Changing a nanobody against an MSP domain-containing protein, round by round

The target is an MSP domain-containing protein from the wheat stem rust fungus, Puccinia graminis f. sp. tritici, and the sequence shown may be one domain of it.

Target sequence: MVIPEVDWDGSPEFKATIEELINSGSWGNSQEYHFQNNPSTIEFAAGATVSPGPNPKQISITNKGNQNLEYLMRSQDRSKYLTFKLEPNHQDLIPGDAATVWVRFSEDG

Starting nanobody: DVQLQASGGGSVQAGGSLRLSCVASQNISNFVMVGWYRQVPGSQRERVALIILSVPDPAGSVEGRFTISRDNAKNSIYLQMNNLKPEDSAVYYCRAQYRTPYWGQGTQVTVSS

Co-folded model of the target and the binder:
């Protein structure tokens, strides 16, 4: 099964909005998590995992929990962001070798 | 493509209220960002209110006078505007974004002193 990659968003308006969200301190854990694709896995409470993807220059985020995952990523050069909702037992694939990641689980179900 | 149709604008006296609506041509419940912006001629479009997934807008909503909401069952986004002032006069645009932003065509709000 081939899971298509999610694209980054580098538009100035989106970047500014996401940076305000991060700086407010209301989203996800209060600490930044730095992922690098050099054989590492970052696991978050309740079953969210960020790890190397199945292909080179690819990052995997997987929701093994039982609630929807809301995640936000910043590219290594800090020029681009993405954020999505990821249902239980689903995976997203992100292009790149490194990212800063913020996660939280949604109360919406 | 997603099409957004904004409505609910009009003329109102200062201190009055208006409720703007924005209806999407398809289901937008999984869109990561929905919101309202406004623009006066000769100025840049400015953010009025946003919902980012389930997180409240950290920039607030114009001195607490505006409230954004969404109704996913109706594919709609709303802006309740209270205690309107003449400086709130502008064209109001709704925005919804999944991977790329989609914009409504705008609805004019005019507040008379």
């Amino acid at each position: 099964m081939v899971i298509p990659e999610v694209d980054w968003d580098g538009s100035p308006e989106f970047k500014a909005t996401i940076e305000e969200l991060i700086n407010s301190g209301s989203w996800g854990n209060s600490q930044e998590y730095h992922f690098q694709n050099n054989p590492s896995t970052i696991e978050f409470a309740a079953g969210a995992t960020v790890s190397p993807g199945p292909n080179p220059k690819q990052i995997s985020i997987t929701n093994k929990g039982n609630q929807n995952l809301e995640y936000l990523m910043r590219s290594q050069d800090r020029s681009k962001y993405l954020t999505f909702k990821l249902e239980p037992n689903h995976q997203d694939l992100i292009p790149g070798d490194a990212a800063t990641v913020w996660v939280r689980f949604s109360e919406d179900g | 493509d997603v099409q957004l149709q904004a409505s609910g604008g009009g003329s109102v006296q200062a201190g009055g209220s208006l409720r703007l609506s924005c209806v999407a041509s398809q289901n937008i419940s999984n869109f990561v960002m929905v919101g309202w912006y406004r623009q006066v001629p000769g100025s840049q479009r400015e953010r009025v209110a946003l919902i980012i997934l389930s997180v409240p807008d950290p920039a607030g909503s114009v001195e607490g006078r505006f409230t954004i909401s969404r109704d996913n069952a109706k594919n709609s986004i709303y802006l309740q505007m209270n205690n309107l002032k003449p400086e709130d006069s502008a064209v109001y645009y709704c925005r919804a974004q999944y991977r790329t932003p989609y914009w409504g065509q705008g609805t004019q709000v005019t507040v008379s002193s």

Every structure and every outcome here is computed by a model, not measured in an assay, so "better" and "worse" are predictions about binding.

1. Problem: Counting straight along the chain, Val55 lies in CDR2 of the binder. What happens with Val55Thr, which keeps the size similar but adds a hydroxyl? Solution: It scores about level with the starting design, which stays the best design so far. The model places neither version on the target with confidence, so there are no reliable contacts to explain the result.

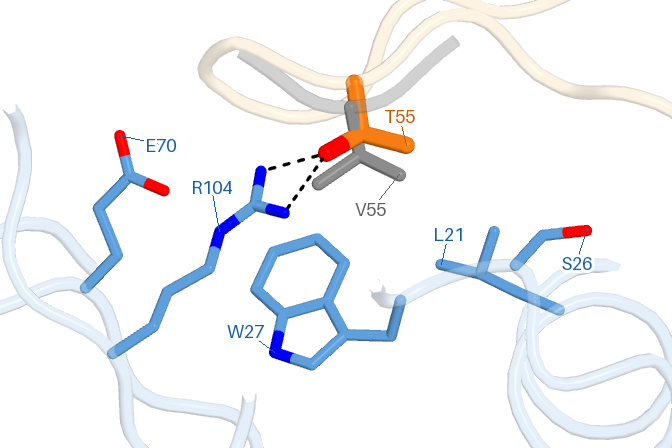
Val55Thr in close-up, with the old side chain gray, the new one orange, and target residues Leu21, Ser26, Trp27, Glu70 and Arg104 blue. Each close-up shows one of several predicted models, with close polar atoms joined by dashes; the description keeps to bonds found in a majority of the models.

2. Problem: Gln97 sits in CDR3 and is polar but uncharged. What does a positive charge do there, as Gln97Arg? Solution: The mutation ranks better and is carried forward. No reliable contact could be assigned to Gln97, whereas Arg97 is modelled in a salt bridge with the target's Asp9. Opposite charges probably account for some of the gain.

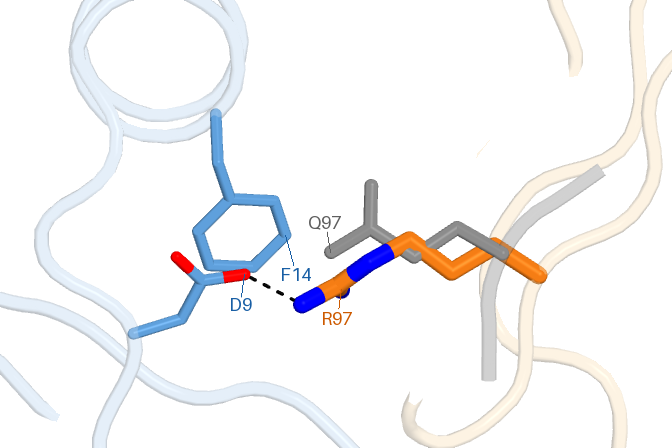
Gln97Arg beside target residues Asp9 and Phe14.

3. Problem: Is the charge at 97 needed, or would another polar side chain do? The mutation is Arg97Asn. Solution: It comes out behind in the prediction, and Arg97 stays. The salt bridge with the target's Asp9 is gone, and the model no longer settles on a placement for residue 97. Asparagine is polar but carries no charge to pair with an aspartate, which likely matters here.

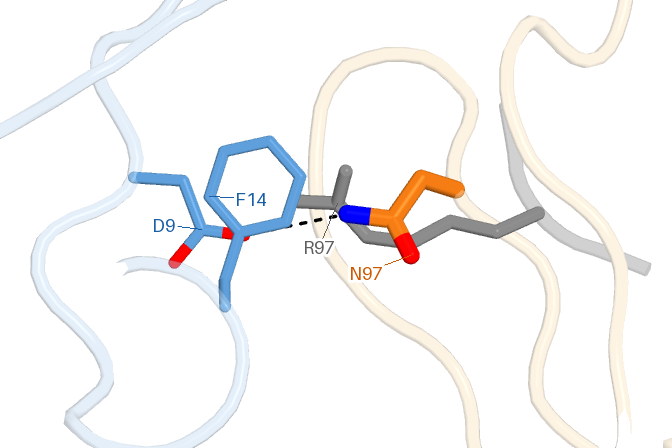
Arg97Asn beside target residues Asp9 and Phe14.

4. Problem: Three mutations now arrive together: Leu53Gly and Ser54His in CDR2, and Arg99Tyr in CDR3. Can the binder absorb them? Solution: No; it ranks far worse, and the best design so far is unchanged. Before, Leu53 packs against the target's Trp27, Glu70, Phe84 and Lys85, Ser54 hydrogen-bonds to Glu70, and Arg99 forms a salt bridge with Asp7. Afterwards none of these can be placed with confidence. Glycine has no side chain to pack and tyrosine has no positive charge, but the round cannot say which change costs most.

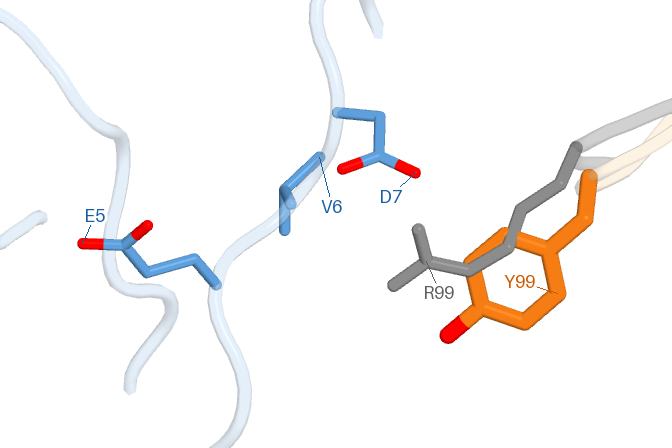
Arg99Tyr, laid onto the earlier design's pose, near target residues Glu5, Val6 and Asp7.

5. Problem: What if Ser29Asp, in CDR1, is paired with Tyr98Ser, in CDR3? One adds a negative charge, the other removes an aromatic ring. Solution: The pair scores below the best design so far and is dropped. Ser29 had used its backbone to hydrogen-bond to the target's Lys85, and Tyr98 had packed on Phe84; neither contact survives with confidence. Losing the ring may hurt, though the two effects are not separated.

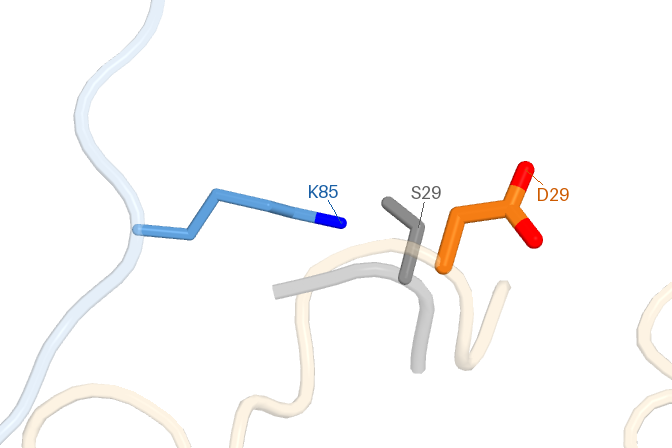
Ser29Asp beside target residue Lys85.

6. Problem: Leu53 and Arg99 are tested again, as Leu53Asn and Arg99Trp. Does a polar side chain suit 53, and a large aromatic one 99? Solution: Together they come out far behind in the prediction, and neither is kept. Leucine's packing on the target's Trp27, Glu70, Phe84 and Lys85 disappears, as does the Arg99 salt bridge with Asp7. Asparagine is a poor greasy replacement and tryptophan is uncharged, so either loss could contribute.

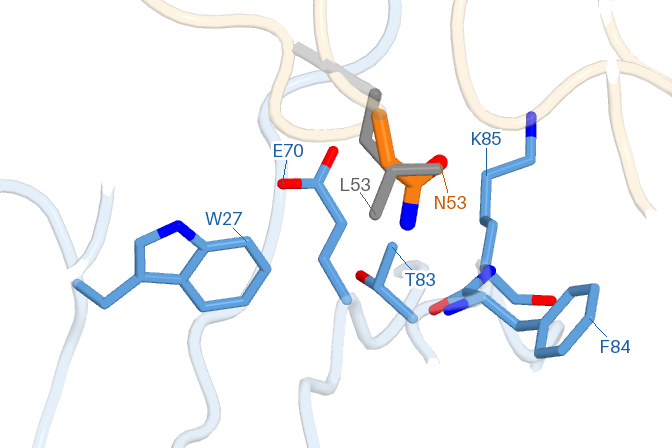
Leu53Asn, laid onto the earlier design's pose, near target residues Trp27, Glu70, Thr83, Phe84 and Lys85.

7. Problem: Tyrosine and phenylalanine differ by one hydroxyl. Does that hydroxyl matter at CDR3 position 98, in Tyr98Phe? Solution: The mutation ranks better and becomes part of the best design so far. The ring still packs on the target's Phe84. Nearby, Pro58 now reaches Leu21 and Ser26, and Arg99 packs on Asp7. A less polar ring may simply suit this spot better.

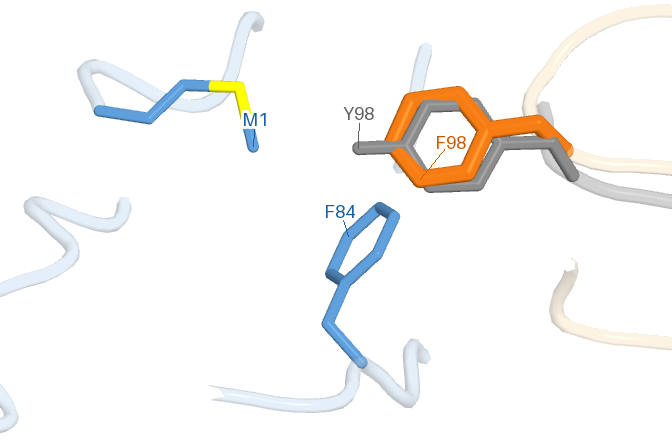
Tyr98Phe beside target residues Met1 and Phe84.

8. Problem: With phenylalanine in place, what does Phe98Ser do on its own? Solution: It scores below the best design so far, so Phe98 remains. Serine makes only slight contact with the target's Phe84. Arg99 gains packing on Phe84 and a salt bridge with Asp92, but Pro58 loses Leu21 and Ser24, and Val55 loses Arg104. The new contacts do not make up the difference, plausibly because serine is too small and polar to replace the ring.

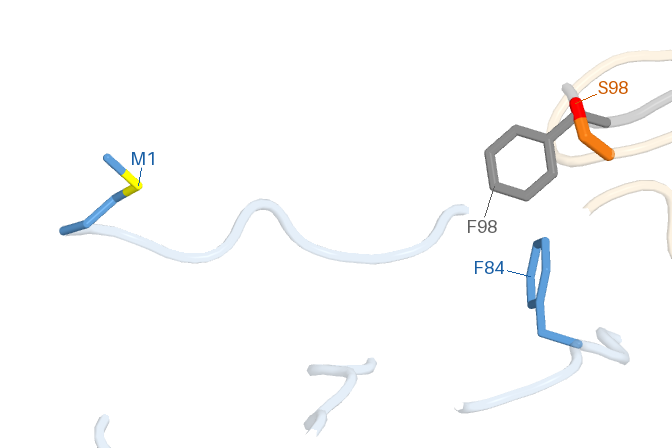
Phe98Ser beside target residues Met1 and Phe84.

9. Problem: Leu53Met swaps one hydrophobic side chain for a longer, more flexible one. Is that close enough in CDR2? Solution: Surprisingly, it ranks far worse, and Leu53 is retained. Methionine still packs on the target's Glu70 and Phe84, exchanging Thr83 for Lys85, while Pro58 loses Leu21 and Ser24. These modest shifts do not really explain so large a drop.

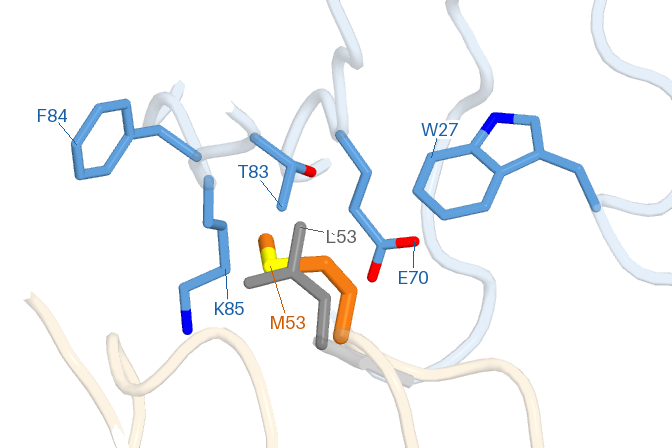
Leu53Met near target residues Trp27, Glu70, Thr83, Phe84 and Lys85.

10. Problem: Met33Asp puts a negative charge in CDR1, and Pro101Ser comes with it in CDR3. How does the pair fare? Solution: It falls far behind in the prediction, and both are rejected. Met33 had packed on the target's Phe14, a contact Asp33 does not confidently keep; Pro101 had no steady contact to lose. A charged group is a likely mismatch for an aromatic neighbor, though the pairing leaves some doubt.

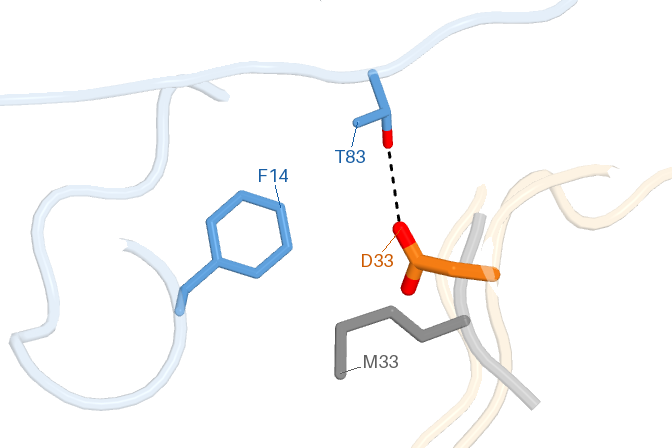
Met33Asp near target residues Phe14 and Thr83.

11. Problem: Ser54 is small. Is there room in CDR2 for Ser54Arg? Solution: Apparently not: the mutation ranks far worse, and serine stays. Ser54 hydrogen-bonds to the target's Glu70, partly through its backbone, and to Arg104. None of this is confidently modelled for Arg54. The larger side chain probably does not fit the same arrangement.

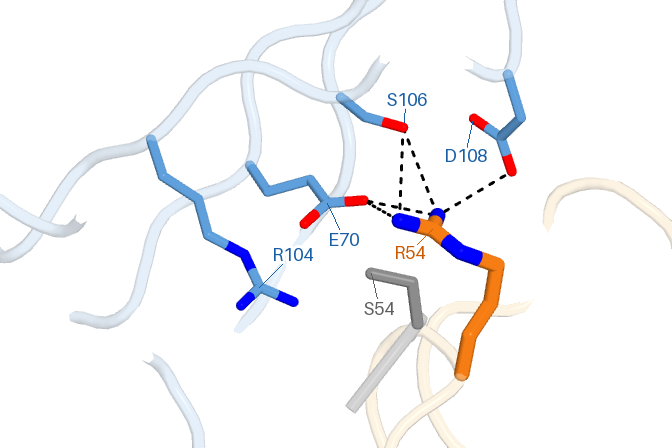
Ser54Arg near target residues Glu70, Arg104, Ser106 and Asp108.

12. Problem: If position 53 is hydrophobic, does an aromatic ring improve it? The mutation is Leu53Phe. Solution: It comes out behind in the prediction and is not carried forward. Phe53 packs on the target's Trp27 and Glu70 but gives up Thr83 and Phe84. Elsewhere, Ile52 loses Thr17, Ser54 loses a hydrogen bond to Glu70, and Val55 loses Arg104, while Arg99 gains Phe84. The ring's bulk may disturb its neighbors.

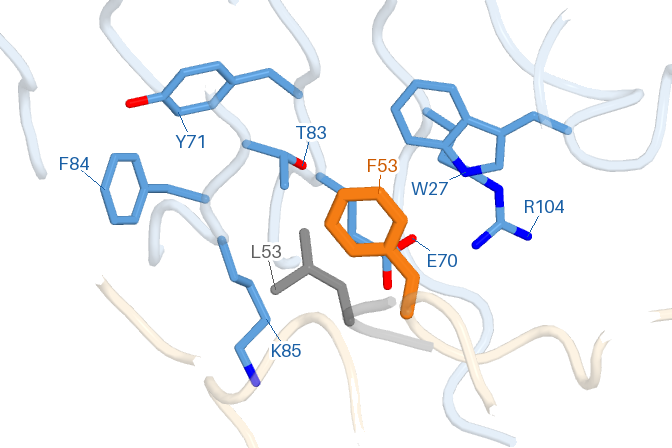
Leu53Phe near target residues Trp27, Glu70, Tyr71, Thr83, Phe84, Lys85 and Arg104.

13. Problem: Can another ring, a more polar one, stand in at CDR3 position 98? Consider Phe98His. Solution: It scores below the best design so far, and phenylalanine stays. His98 still packs on the target's Phe84; the only other recorded change is that Pro58 loses Ser24. Histidine's greater polarity is a reasonable suspect, since the contacts barely differ.

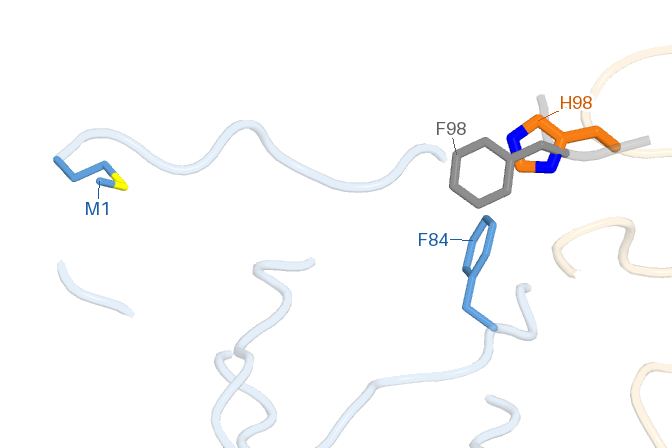
Phe98His beside target residues Met1 and Phe84.

14. Problem: Ser29Tyr and Val32Thr in CDR1 join Pro101Ser in CDR3. Do more hydrogen-bonding groups help? Solution: As a set they rank worse, and none is kept. Tyr29 gains a hydrogen bond to the target's Asn68 and keeps its backbone bond to Lys85; Thr32 adds one to Thr83 while still packing there and on Phe84. Ser101 makes no steady contact. Yet Leu53 trades Phe84 for Trp27, Val55 loses Arg104 and Pro58 loses Leu21. Which mutation is responsible stays open.

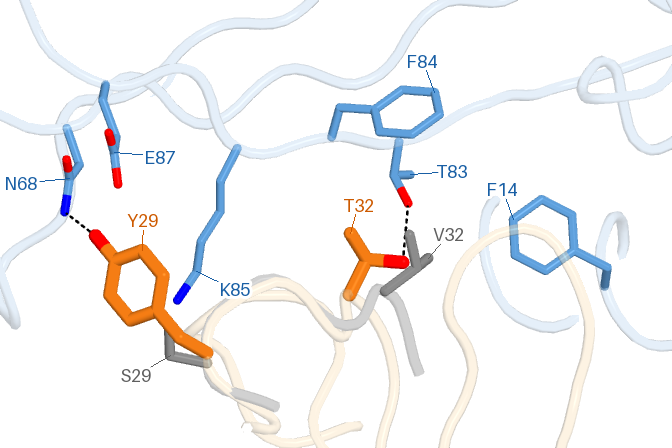
Val32Thr and Ser29Tyr near target residues Phe14, Asn68, Thr83, Phe84, Lys85 and Glu87.

15. Problem: Ser29His in CDR1 is combined with Asp57Trp in CDR2. Does a large ring at 57 pay off? Solution: The combination scores below the best design so far and is set aside. Asp57 had sat near the target's Glu20, a like charge, and Trp57 packs on Thr17, Glu20 and Ser26. But His29 hardly contacts Lys85, to which Ser29 had hydrogen-bonded, Arg47 loses its bond to Thr17, and Ser54 and Val55 lose Arg104. New packing at 57 does not offset the whole.

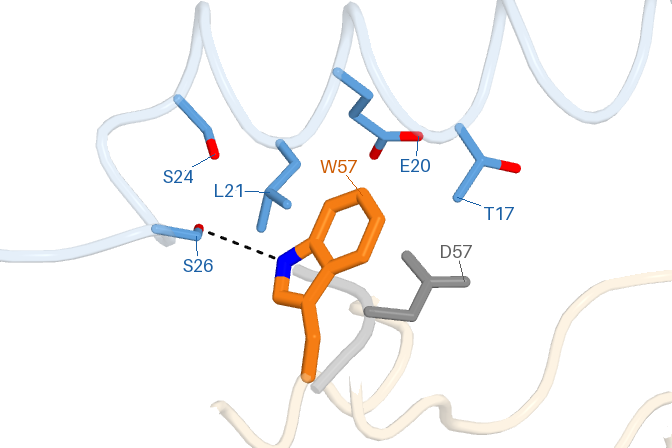
Asp57Trp near target residues Thr17, Glu20, Leu21, Ser24 and Ser26.

16. Problem: Pro58 is compact and rigid, at the end of CDR2. What does the larger Pro58Tyr do? Solution: It ranks worse, so proline stays. Pro58 packs on the target's Glu20, Leu21, Ser24 and Ser26; Tyr58 makes no steady contact. Arg47 also loses its hydrogen bond to Thr17, and Ser54 and Val55 lose Arg104, against one gain, Leu53 on Trp27. Tyrosine's size is the likely obstacle.

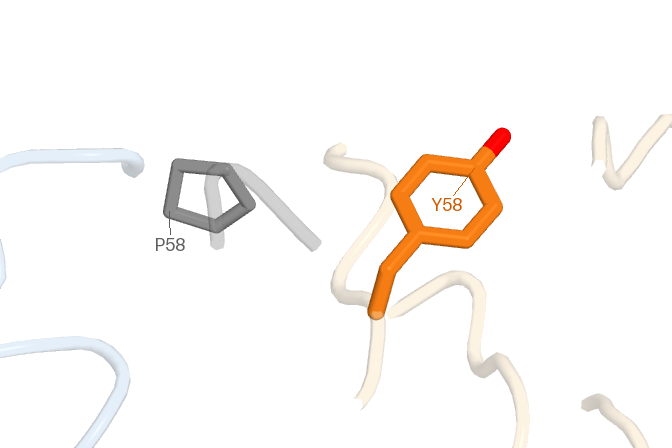
Pro58Tyr with the old binder laid onto the new pose, where no target residue lies close enough to be drawn.

17. Problem: Val32Thr and Pro101Ser return, now with Thr100Arg in CDR3 and without any change at 29. Does this set behave differently? Solution: Yes, it comes out ahead in the prediction, and all three are carried forward. Arg100 forms a salt bridge with the target's Asp7, Thr32 hydrogen-bonds to Thr83, and Ser101 to Asp9. The pose shifts: Arg95 gains a salt bridge with Asp9, while Ser29 loses Lys85 and Tyr37 loses Glu13. The added positive charge suits an acidic stretch, but credit cannot be divided among the three.

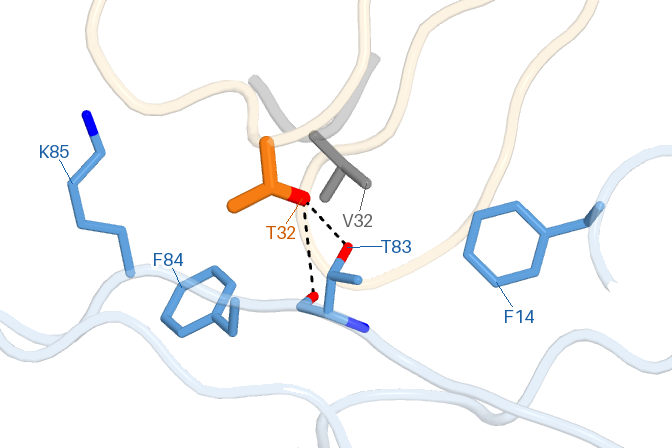
Val32Thr near target residues Phe14, Thr83, Phe84 and Lys85.

18. Problem: Two small CDR2 changes come together, Leu50Val and Asp57Asn. One trims a side chain, the other removes a negative charge. What follows? Solution: The pair ranks better and joins the best design so far. Directly, little is gained: Val50 has only slight contact with the target's Thr17, where Leu50 had packed, and Asn57 lightly meets Thr17, Glu20 and Leu21. Elsewhere, Arg95 adds a salt bridge with Glu13, Arg99 packs on Ile3, and Phe98 moves from Phe84 to Pro4. Removing a negative charge near Glu20 may help, but the two mutations are not separated.

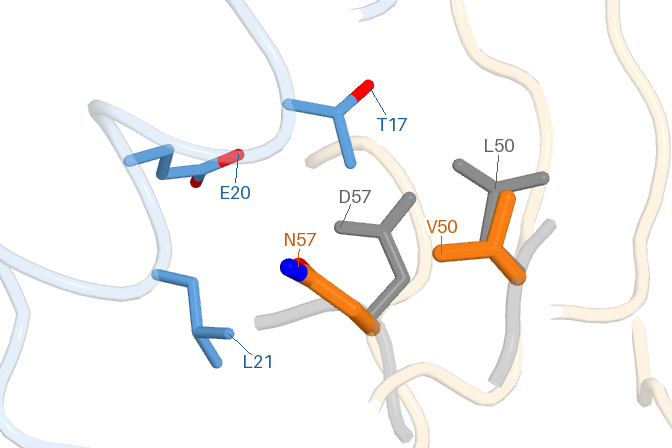
Asp57Asn and Leu50Val near target residues Thr17, Glu20 and Leu21.

The overall best is this last design, predicted to be far better than the start; it carries Val32Thr, Leu50Val, Asp57Asn, Gln97Arg, Tyr98Phe, Thr100Arg and Pro101Ser.

Final nanobody: DVQLQASGGGSVQAGGSLRLSCVASQNISNFTMVGWYRQVPGSQRERVAVIILSVPNPAGSVEGRFTISRDNAKNSIYLQMNNLKPEDSAVYYCRARFRRSYWGQGTQVTVSS

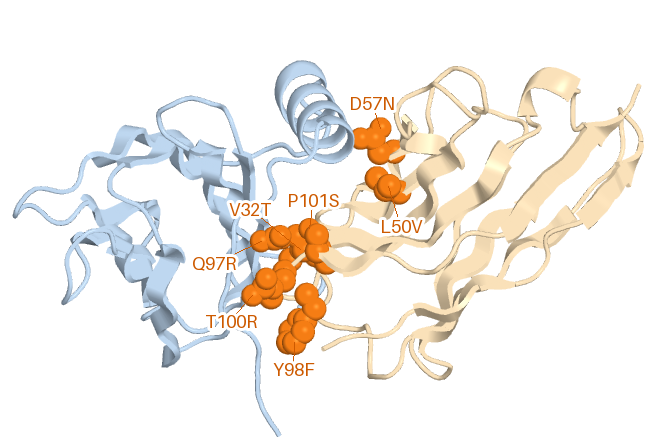
The whole final complex, target pale blue and binder pale orange, with side chains that differ from the start as orange spheres.

What does this target want from a binder? The predictions favor positive charge in CDR3, facing the target's acidic residues. In the final model Arg95 pairs with Asp9 and Glu13, Arg99 with Asp92, and Arg100 with Asp7. Arg97 has the clearest support, since it was tested alone against glutamine and asparagine, although it ends up hydrogen-bonding to Thr83 and the backbone of Asp7 rather than pairing with Asp9. The evidence for 99 and 100 comes only from combined changes.

In CDR2, the predictions favor leucine at 53, near Trp27, Glu70 and Thr83: methionine and phenylalanine each fare worse alone, and glycine and asparagine do so in company. They favor a small serine at 54 over arginine, and proline at 58 over tyrosine. At 98, phenylalanine is preferred to tyrosine, serine or histidine, even though its partner changes from Phe84 to Pro4.

Other lessons are softer. A hydrophobic residue at 33 seems to suit Phe14, and threonine at 32 and asparagine at 57 appear in improved designs, but always with other mutations. Changes at 29 appear only in sets that fare worse, so their own effect is unknown. The predictions advise against losing the charge at 97, bulk at 54 or 58, and polar replacements at 98; a negative charge at 33 also looks unwise.